Reading a minibinder interface, one candidate at a time

The surface this binder covers combines a helix, several strands and nearby loops, with hydrophobic side chains lying among polar and charged ones. It belongs to a bacterial putative restriction endonuclease domain-containing protein.

The target sequence, possibly one domain of that protein: MQTLIKQKTITYQDYLKFPNDVKGEIIQGEFTMAVAPNSNHQFIITRLMILLSNSIDKNKSGYLFPAPIDVIFDHETMLEPDIVFVSKEKKEIIQKRGIFGTPDLVVEIISPISQYKDNVIKKEIYEKFGVKEYWLVNPYLKSIEILTLLDNKYQLFSEGFLEDDGNIIVNSKFIPNLETNLTEIFTENF

The starting minibinder, 64 residues long: MDVENITQEDLEALHEEILSYAPFLTEEDIREFRGAFQMAKTGDLLNIRKFLRYVKPLRRKLRQ

Structure prediction before any mutation:
């Protein structure tokens, strides 16, 4: 086995001992500190939270949470998705300290630094643990990509692009009757 | 070009083409495009398809 000085794994139990102002993610035992998101990122979250909450509250289908919130998949895997949805059937995974188990839907808002992480690393993690629907929101392209599980693999379910020749409406598979018009999400460019 | 038939050599050629015009691109354009290339290098067809979505508007911008 190759010996590296920094091969210590970080568990969720270790994370609980960190100072309160140290936030981040644990991916396969490696801790990565959170970086403060920019204003455009936060504005898009606000638009999405309004739209998704209206549908979820109307149908009482579950619970929606914006970051920061910890999602603990196992002892060495803890993520902080930008938006998390937990169906009412999984209410028990919602605990005081975070979500202990697999949410039904997560949203990540992509930045240049996070493109590989969101499209490769986190996609594989969400797929592995069975997150049914994964939204990849791209402020630069003004696009939304929605992946859903089929036979334990993500498939493209819906995709929209505000600009260029794409659709401007995307549909959730998991949240019924939710048509998301990209003109309602990408209203500003800070 | 068919996404299923795009080779790593094709991806590298597109990457070099766009970046050869770096003086005419914003810093944001360059950061976004470089990040997209890294995800496409995995060979995953969804990521290659997404990378190609970056190429078209940048080429259009460079023609203006």
């Amino acid at each position: 086995m190759q010996t590296l000085i920094k091969q210590k794994t970080i568990t969720y139990q270790d994370y609980l001992k960190f100072p309160n102002d140290v936030k981040g993610e644990i991916i396969q035992g490696e801790f990565t500190m959170a970086v403060a998101p920019n204003s455009n990122h936060q504005f898009i979250i606000t638009r999405l939270m309004i739209l998704l909450s209206n549908s979820i509250d109307k149908n009482k289908s579950g619970y929606l949470f914006p970051a920061p919130i910890d999602v603990i998949f196992d002892h060495e895997t803890m993520l902080e998705p930008d938006i998390v949805f937990v169906s009412k059937e999984k209410k028990e995974i919602i605990q005081k300290r975070g979500i202990f188990g697999t949410p039904d839907l997560v949203v990540e808002i992509i930045s240049p630094i996070s493109q590989y992480k969101d499209n490769v690393i986190k996609k594989e993690i969400y797929e592995k643990f069975g997150v049914k629907e994964y939204w990849l929101v791209n402020p630069y392209l003004k696009s939304i990509e929605i992946l859903t599980l089929l036979d334990n693999k993500y498939q493209l379910f819906s995709e929209g692009f505000l600009e260029d020749d794409g659709n401007i409406i995307v549909n959730s598979k998991f949240i019924p009757n939710l048509e998301t018009n990209l003109t309602e999400i990408f209203t500003e460019n800070f | 070009m068919d996404v299923e038939n795009i080779t790593q050599e094709d991806l590298e050629a597109l990457h070099e083409e766009i970046l050869s015009y770096a003086p005419f691109l914003t810093e944001e354009d360059i950061r976004e495009f470089r990040g997209a290339f890294q995800m496409a290098k995995t060979g995953d067809l969804l990521n290659i398809r997404k990378f190609l979505r970056y190429v078209k508007p940048l080429r259009r911008k460079l023609r203006q």

All structures and binding effects here come from computation, not experiment. Each candidate is made from the working design, the best so far, and compared with it.

Binder D44, in a loop, forms a salt bridge with target K123. On binder helix 3, K50 bonds with target N119 and E145, while Y54 hydrogen-bonds to target Q115 and N138 and rests against Y140 and L141. What is the verdict on D44N, K50P and Y54A?

Prediction: Strongly detrimental. No reliable bound arrangement emerges. Losing a charge, putting proline in a helix and removing a well-connected ring could each contribute.

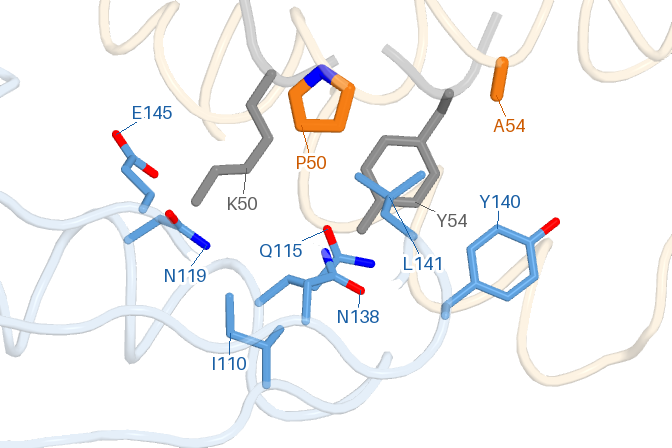
Y54A and K50P, overlaid on the earlier pose, with old side chains gray, new ones orange, and target residues, including Q115, Y140 and E145, blue. Each close-up shows one of several predicted models, with close polar atoms joined by dashes; a bond that most other predictions lack is treated as absent in the text.

Binder A36, on helix 2, has a backbone hydrogen bond with target Q115, D44 pairs with target K123, and K56, on helix 3, grazes target D165. Are A36E, D44M and K56R likely to strengthen binding?

Prediction: No, they probably weaken it greatly. The binder cannot be placed with confidence, so there are no new contacts to explain the loss.

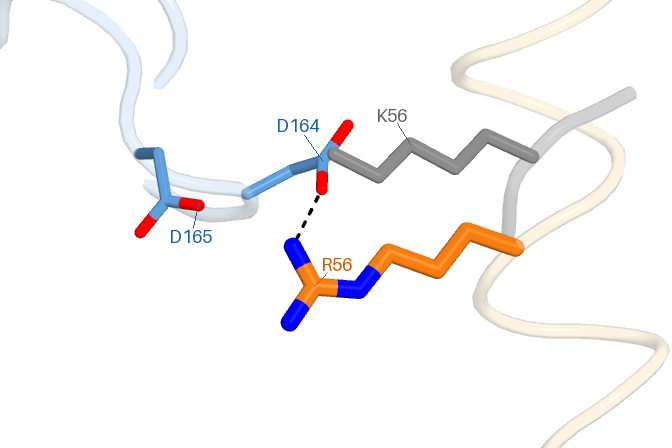
K56R beside target D164 and D165.

On binder helix 2, G35 brushes target P112 and Q115, and Q38 brushes target Y116. Binder K50 holds target N119 and E145. Do G35Q, Q38M and K50W improve, impair or maintain binding?

Prediction: They likely impair it. The tryptophan lies against target I110, N119, L136, N138 and E145 and hydrogen-bonds to Q115. Binder Q35 also meets Q115, while M38 finds no lasting partner. However, the lysine's salt bridge disappears and binder T42 leaves target Y116 and V120, so the new packing may cost more than it returns.

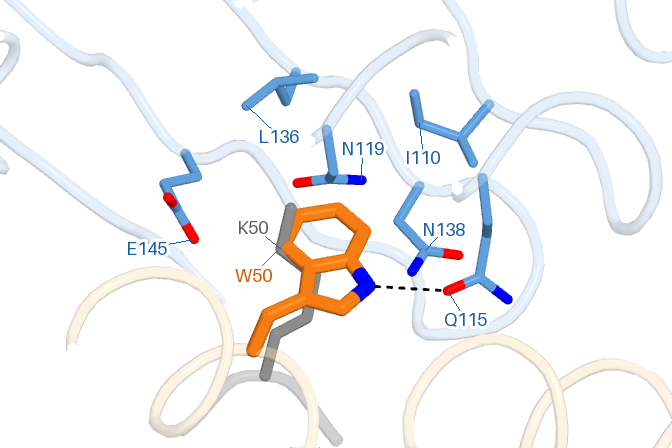
K50W among target I110, Q115, N119, L136, N138 and E145.

On binder helix 2, D29 hydrogen-bonds to target Y140 and R31 leans on target P112. On helix 3, R53 meets target F161. Do D29S, R31Q and R53Y compromise recognition?

Prediction: Yes, severely. No convincing complex forms in the model, and the blame cannot be assigned to any one mutation.

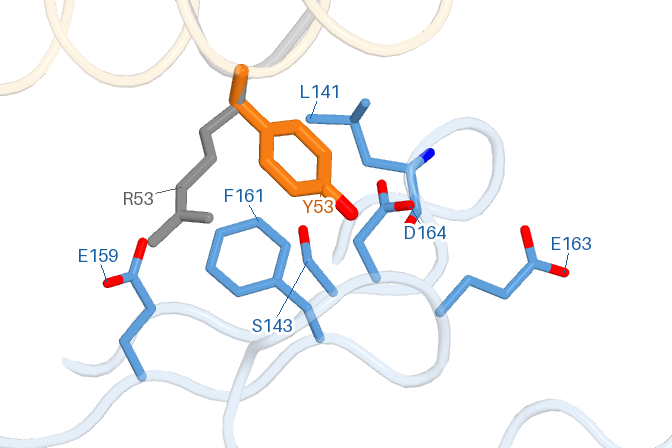
R53Y, overlaid on the earlier pose, near target L141, F161 and D164.

Along binder helix 2, E28 touches target Y140, E32 touches P112 and Y140 and hydrogen-bonds to Q115, and M39 touches N119. How does a candidate with E28D, E32T and M39F rank against the working design?

Prediction: Below it. Binder F39 reaches target Q115 and N119, but D28 only skims target Y140, and T32 loses target P112 and the side-chain bond to Q115. The shortened side chains may lack reach.

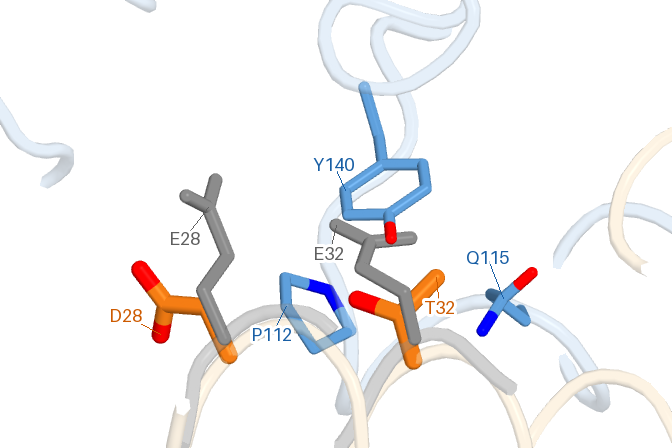
E32T and E28D with target P112, Q115 and Y140.

Binder T42, on helix 2, sits against Y116 and V120 of the target helix. How does binding shift, if at all, with T42L?

Prediction: It shifts downward. Leucine makes only glancing contact with V120, and binder Y54 loses its hydrogen bond to target Q115. A larger side chain seems to fit poorly here, despite the hydrophobic neighbors.

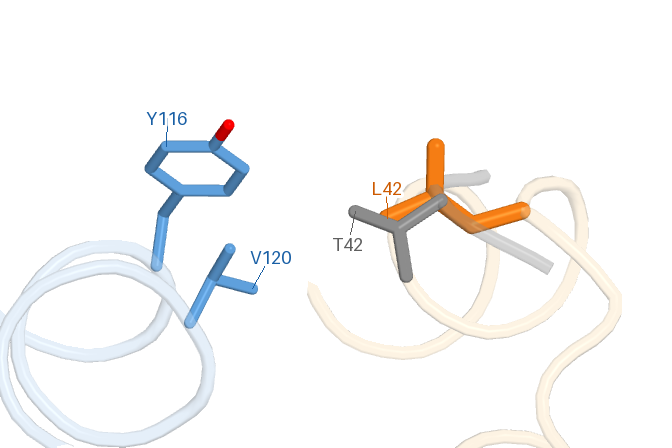
T42L beside target Y116 and V120.

Binder E32 lies against target P112 and Y140, with backbone and side-chain hydrogen bonds to Q115. What is the verdict on E32M?

Prediction: Beneficial, and E32M joins the working design. Methionine keeps the packing and the backbone bond, giving up the side-chain bond. Binder Q38 and M39 gain contact with target Y116 and Q115 respectively, as binder T42 and A36 lose theirs. The proline and tyrosine rings plausibly prefer an uncharged neighbor, provided it has the length that threonine lacks.

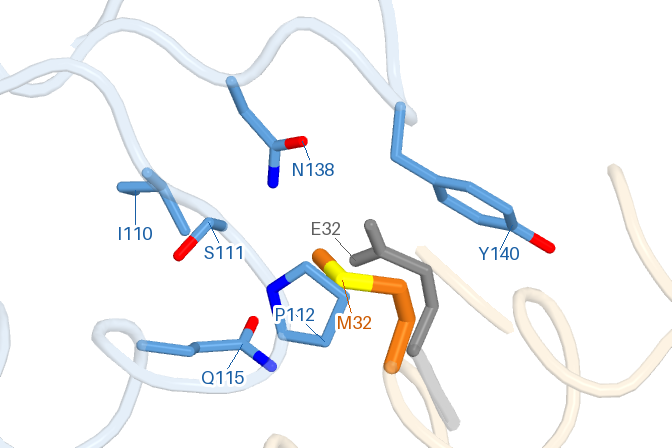
E32M with target S111, P112, Q115 and Y140.

On binder helix 3, R49 now only grazes target L156, K50 still bonds with target N119 and E145, and P57 brushes target L141 and D164. Are R49K, K50T and P57K likely to strengthen binding?

Prediction: Yes, likely, and all three are carried forward. Binder K49 forms a salt bridge with target E159. Binder K57 forms another with E163, lies along Y140 and hydrogen-bonds to its backbone. Binder T50 hardly reaches the target, but L46 gains target L156 and R53 pairs with target D164. Better charge pairing and a helix freed of proline may both help, though no mutation is tested alone.

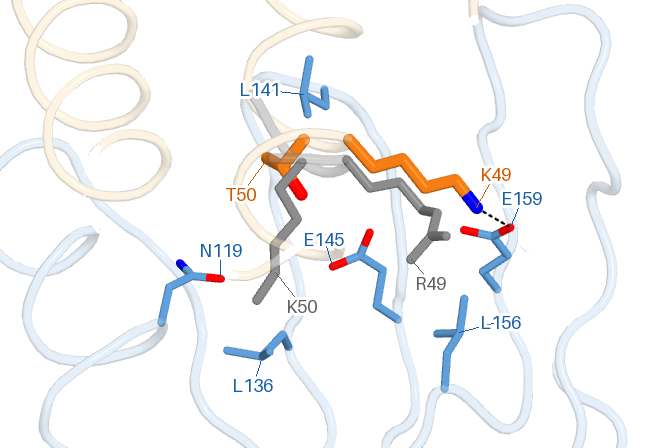
K50T and R49K with target N119, E145, L156 and E159.

Binder D29 hydrogen-bonds to target Y140, T42 touches target V120, and R53 engages target F161 and D164. Do D29M, T42F and R53W improve, impair or maintain binding?

Prediction: They likely impair it greatly. Tryptophan covers target L141 and F161, but binder M29 and F42 make only faint contact, and Y54 loses target Q115 and Y140. Added bulk apparently cannot replace the lost hydrogen bonds and salt bridge.

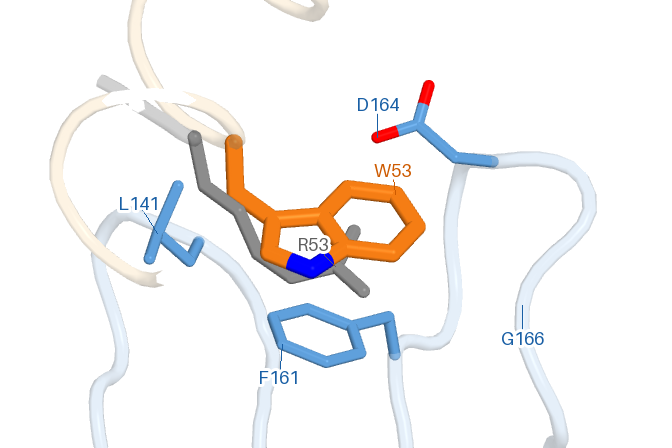
R53W with target L141, F161 and D164.

Binder D29 bonds with target Y140, while D44 and K49 pair with target K123 and E159. Do D29E, D44N and K49H compromise recognition?

Prediction: Yes, badly. Binder E29 keeps the hydrogen bond, but N44 and H49 hold no stable contact. The two missing salt bridges are the likeliest cause, a reminder that similar size does not preserve charge.

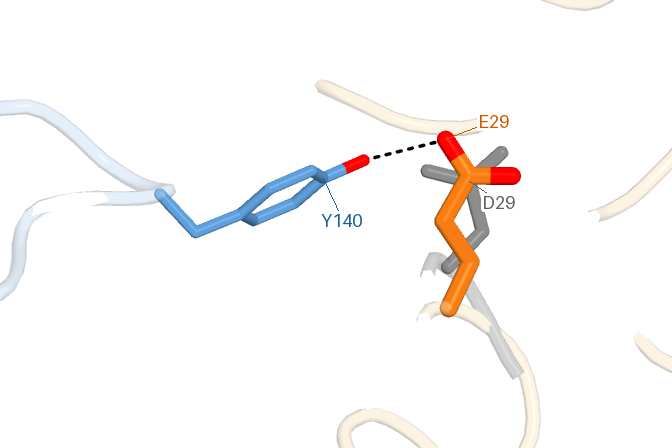
D29E beside target Y140.

Binder V3, in a loop, has no lasting target contact, Q38 rests on target Y116, and R60, on helix 3, skims target E163 and D164. Where does a candidate with V3A, Q38E and R60K rank?

Prediction: About level with the working design, which stays. Binder E38 still meets Y116, and A3 and K60 have no steady partner. Binder K49 loses its salt bridge to target E159, suggesting that this pair is not essential.

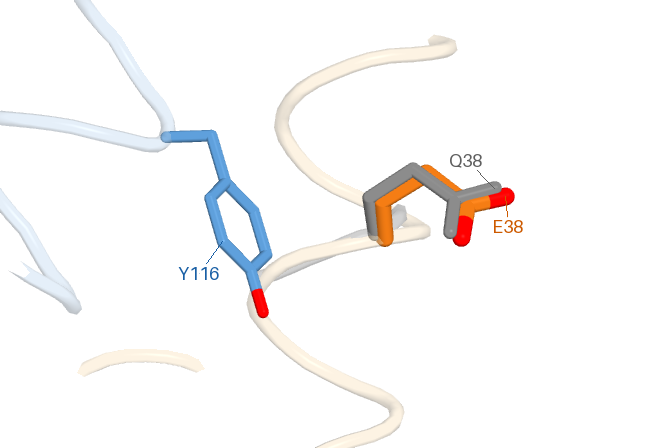
Q38E beside target Y116.

Binder E28 and D29 both engage target Y140, and R31 lies against target P112. How does binding shift with E28Y, D29I and R31Y?

Prediction: Sharply downward, with no dependable placement of the binder. Replacing this charged cluster with bulky, more hydrophobic residues may disturb how helix 2 sits.

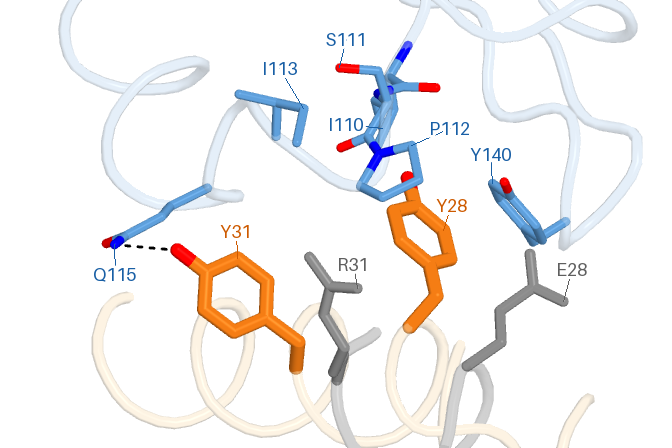
E28Y and R31Y near target P112, Q115 and Y140.

Binder E28 touches target Y140, M39 spans target Q115, Y116, N119 and V120, and R53 meets target F161 and D164. What is the verdict on E28R, M39F and R53F?

Prediction: Strongly detrimental. Binder R28 keeps Y140, but F39 loses Y116 and V120, and F53 keeps F161 without the salt bridge. Rigid rings may be poor substitutes for methionine's flexibility and arginine's charge.

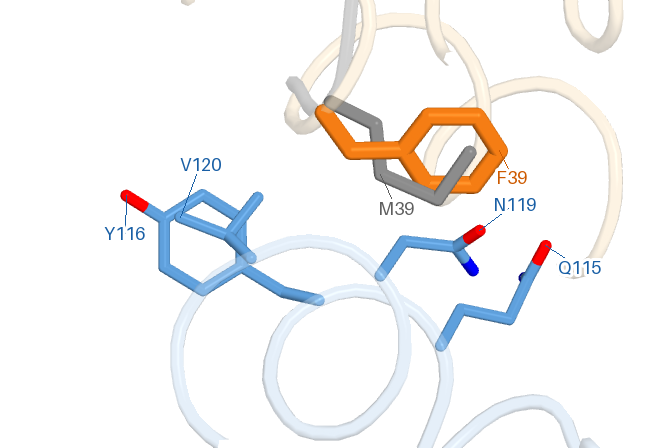
M39F with target Q115, Y116, N119 and V120.

Binder R60 lies just within reach of target E163 and D164. Is R60K alone likely to strengthen binding?

Prediction: No, it is probably neutral, and it is not kept. Lysine makes no persistent contact, so arginine's light touch presumably contributes little.

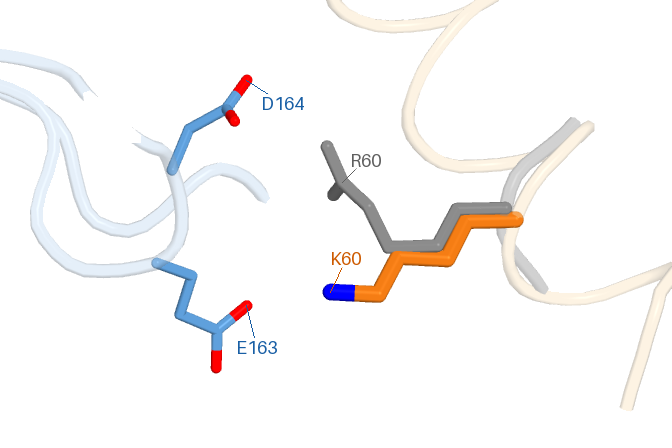
R60K near target E163 and D164.

Binder L58, on helix 3, only brushes target Y140. Does L58S improve, impair or maintain binding?

Prediction: It likely impairs it. Serine has no steady target contact, but so small a change at the interface hardly explains the result. Leucine may instead support the binder's own fold.

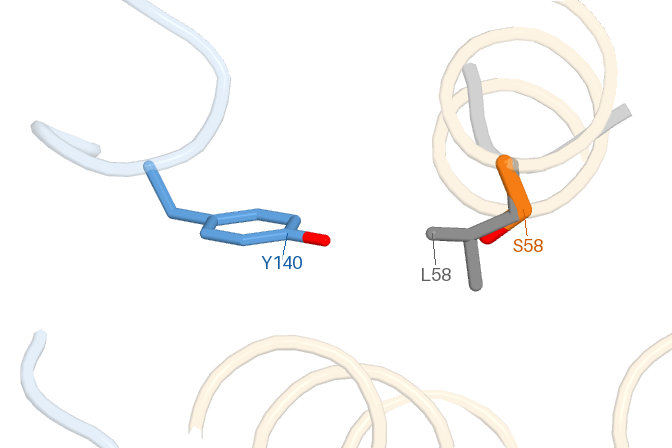
L58S near target Y140.

The best design overall carries E32M, R49K, K50T and P57K. It is predicted to bind far better than the start, with a confidently modelled interface.

Its sequence: MDVENITQEDLEALHEEILSYAPFLTEEDIRMFRGAFQMAKTGDLLNIKTFLRYVKKLRRKLRQ

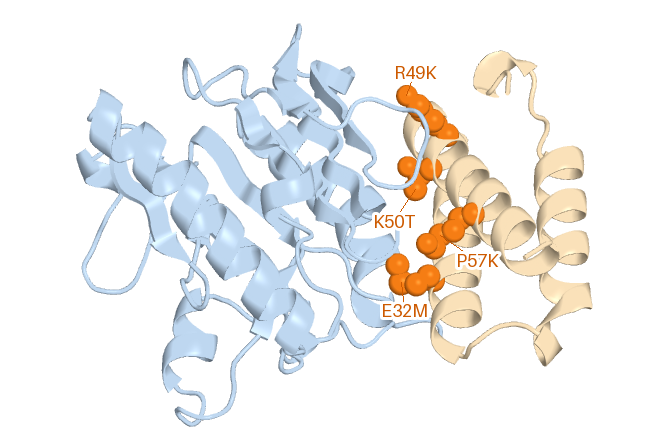
The final complex, with the target pale blue, the binder pale orange and side chains that differ from the start as orange spheres.

On binder helix 2, the predictions favor a long, uncharged side chain at position 32 against target P112 and Y140, and a small threonine at 42 beside target V120. Leucine is also worth keeping at 58 on helix 3. Single mutations support these choices.

With evidence only from combined mutations, they also favor an acidic residue at binder position 29 for target Y140, flexible methionine at 39 along the target helix, and tyrosine at 54 for target Q115 and N138. Complementary charges complete the interface: binder D44 with target K123, R53 with target D164, K57 with target E163 and, less critically, K49 with target E159. Binder positions 3, 38 and 60 tolerate mild changes. The predictions argue against proline in helix 3, neutralizing several of those paired charges, and adding bulky rings merely to gain contact.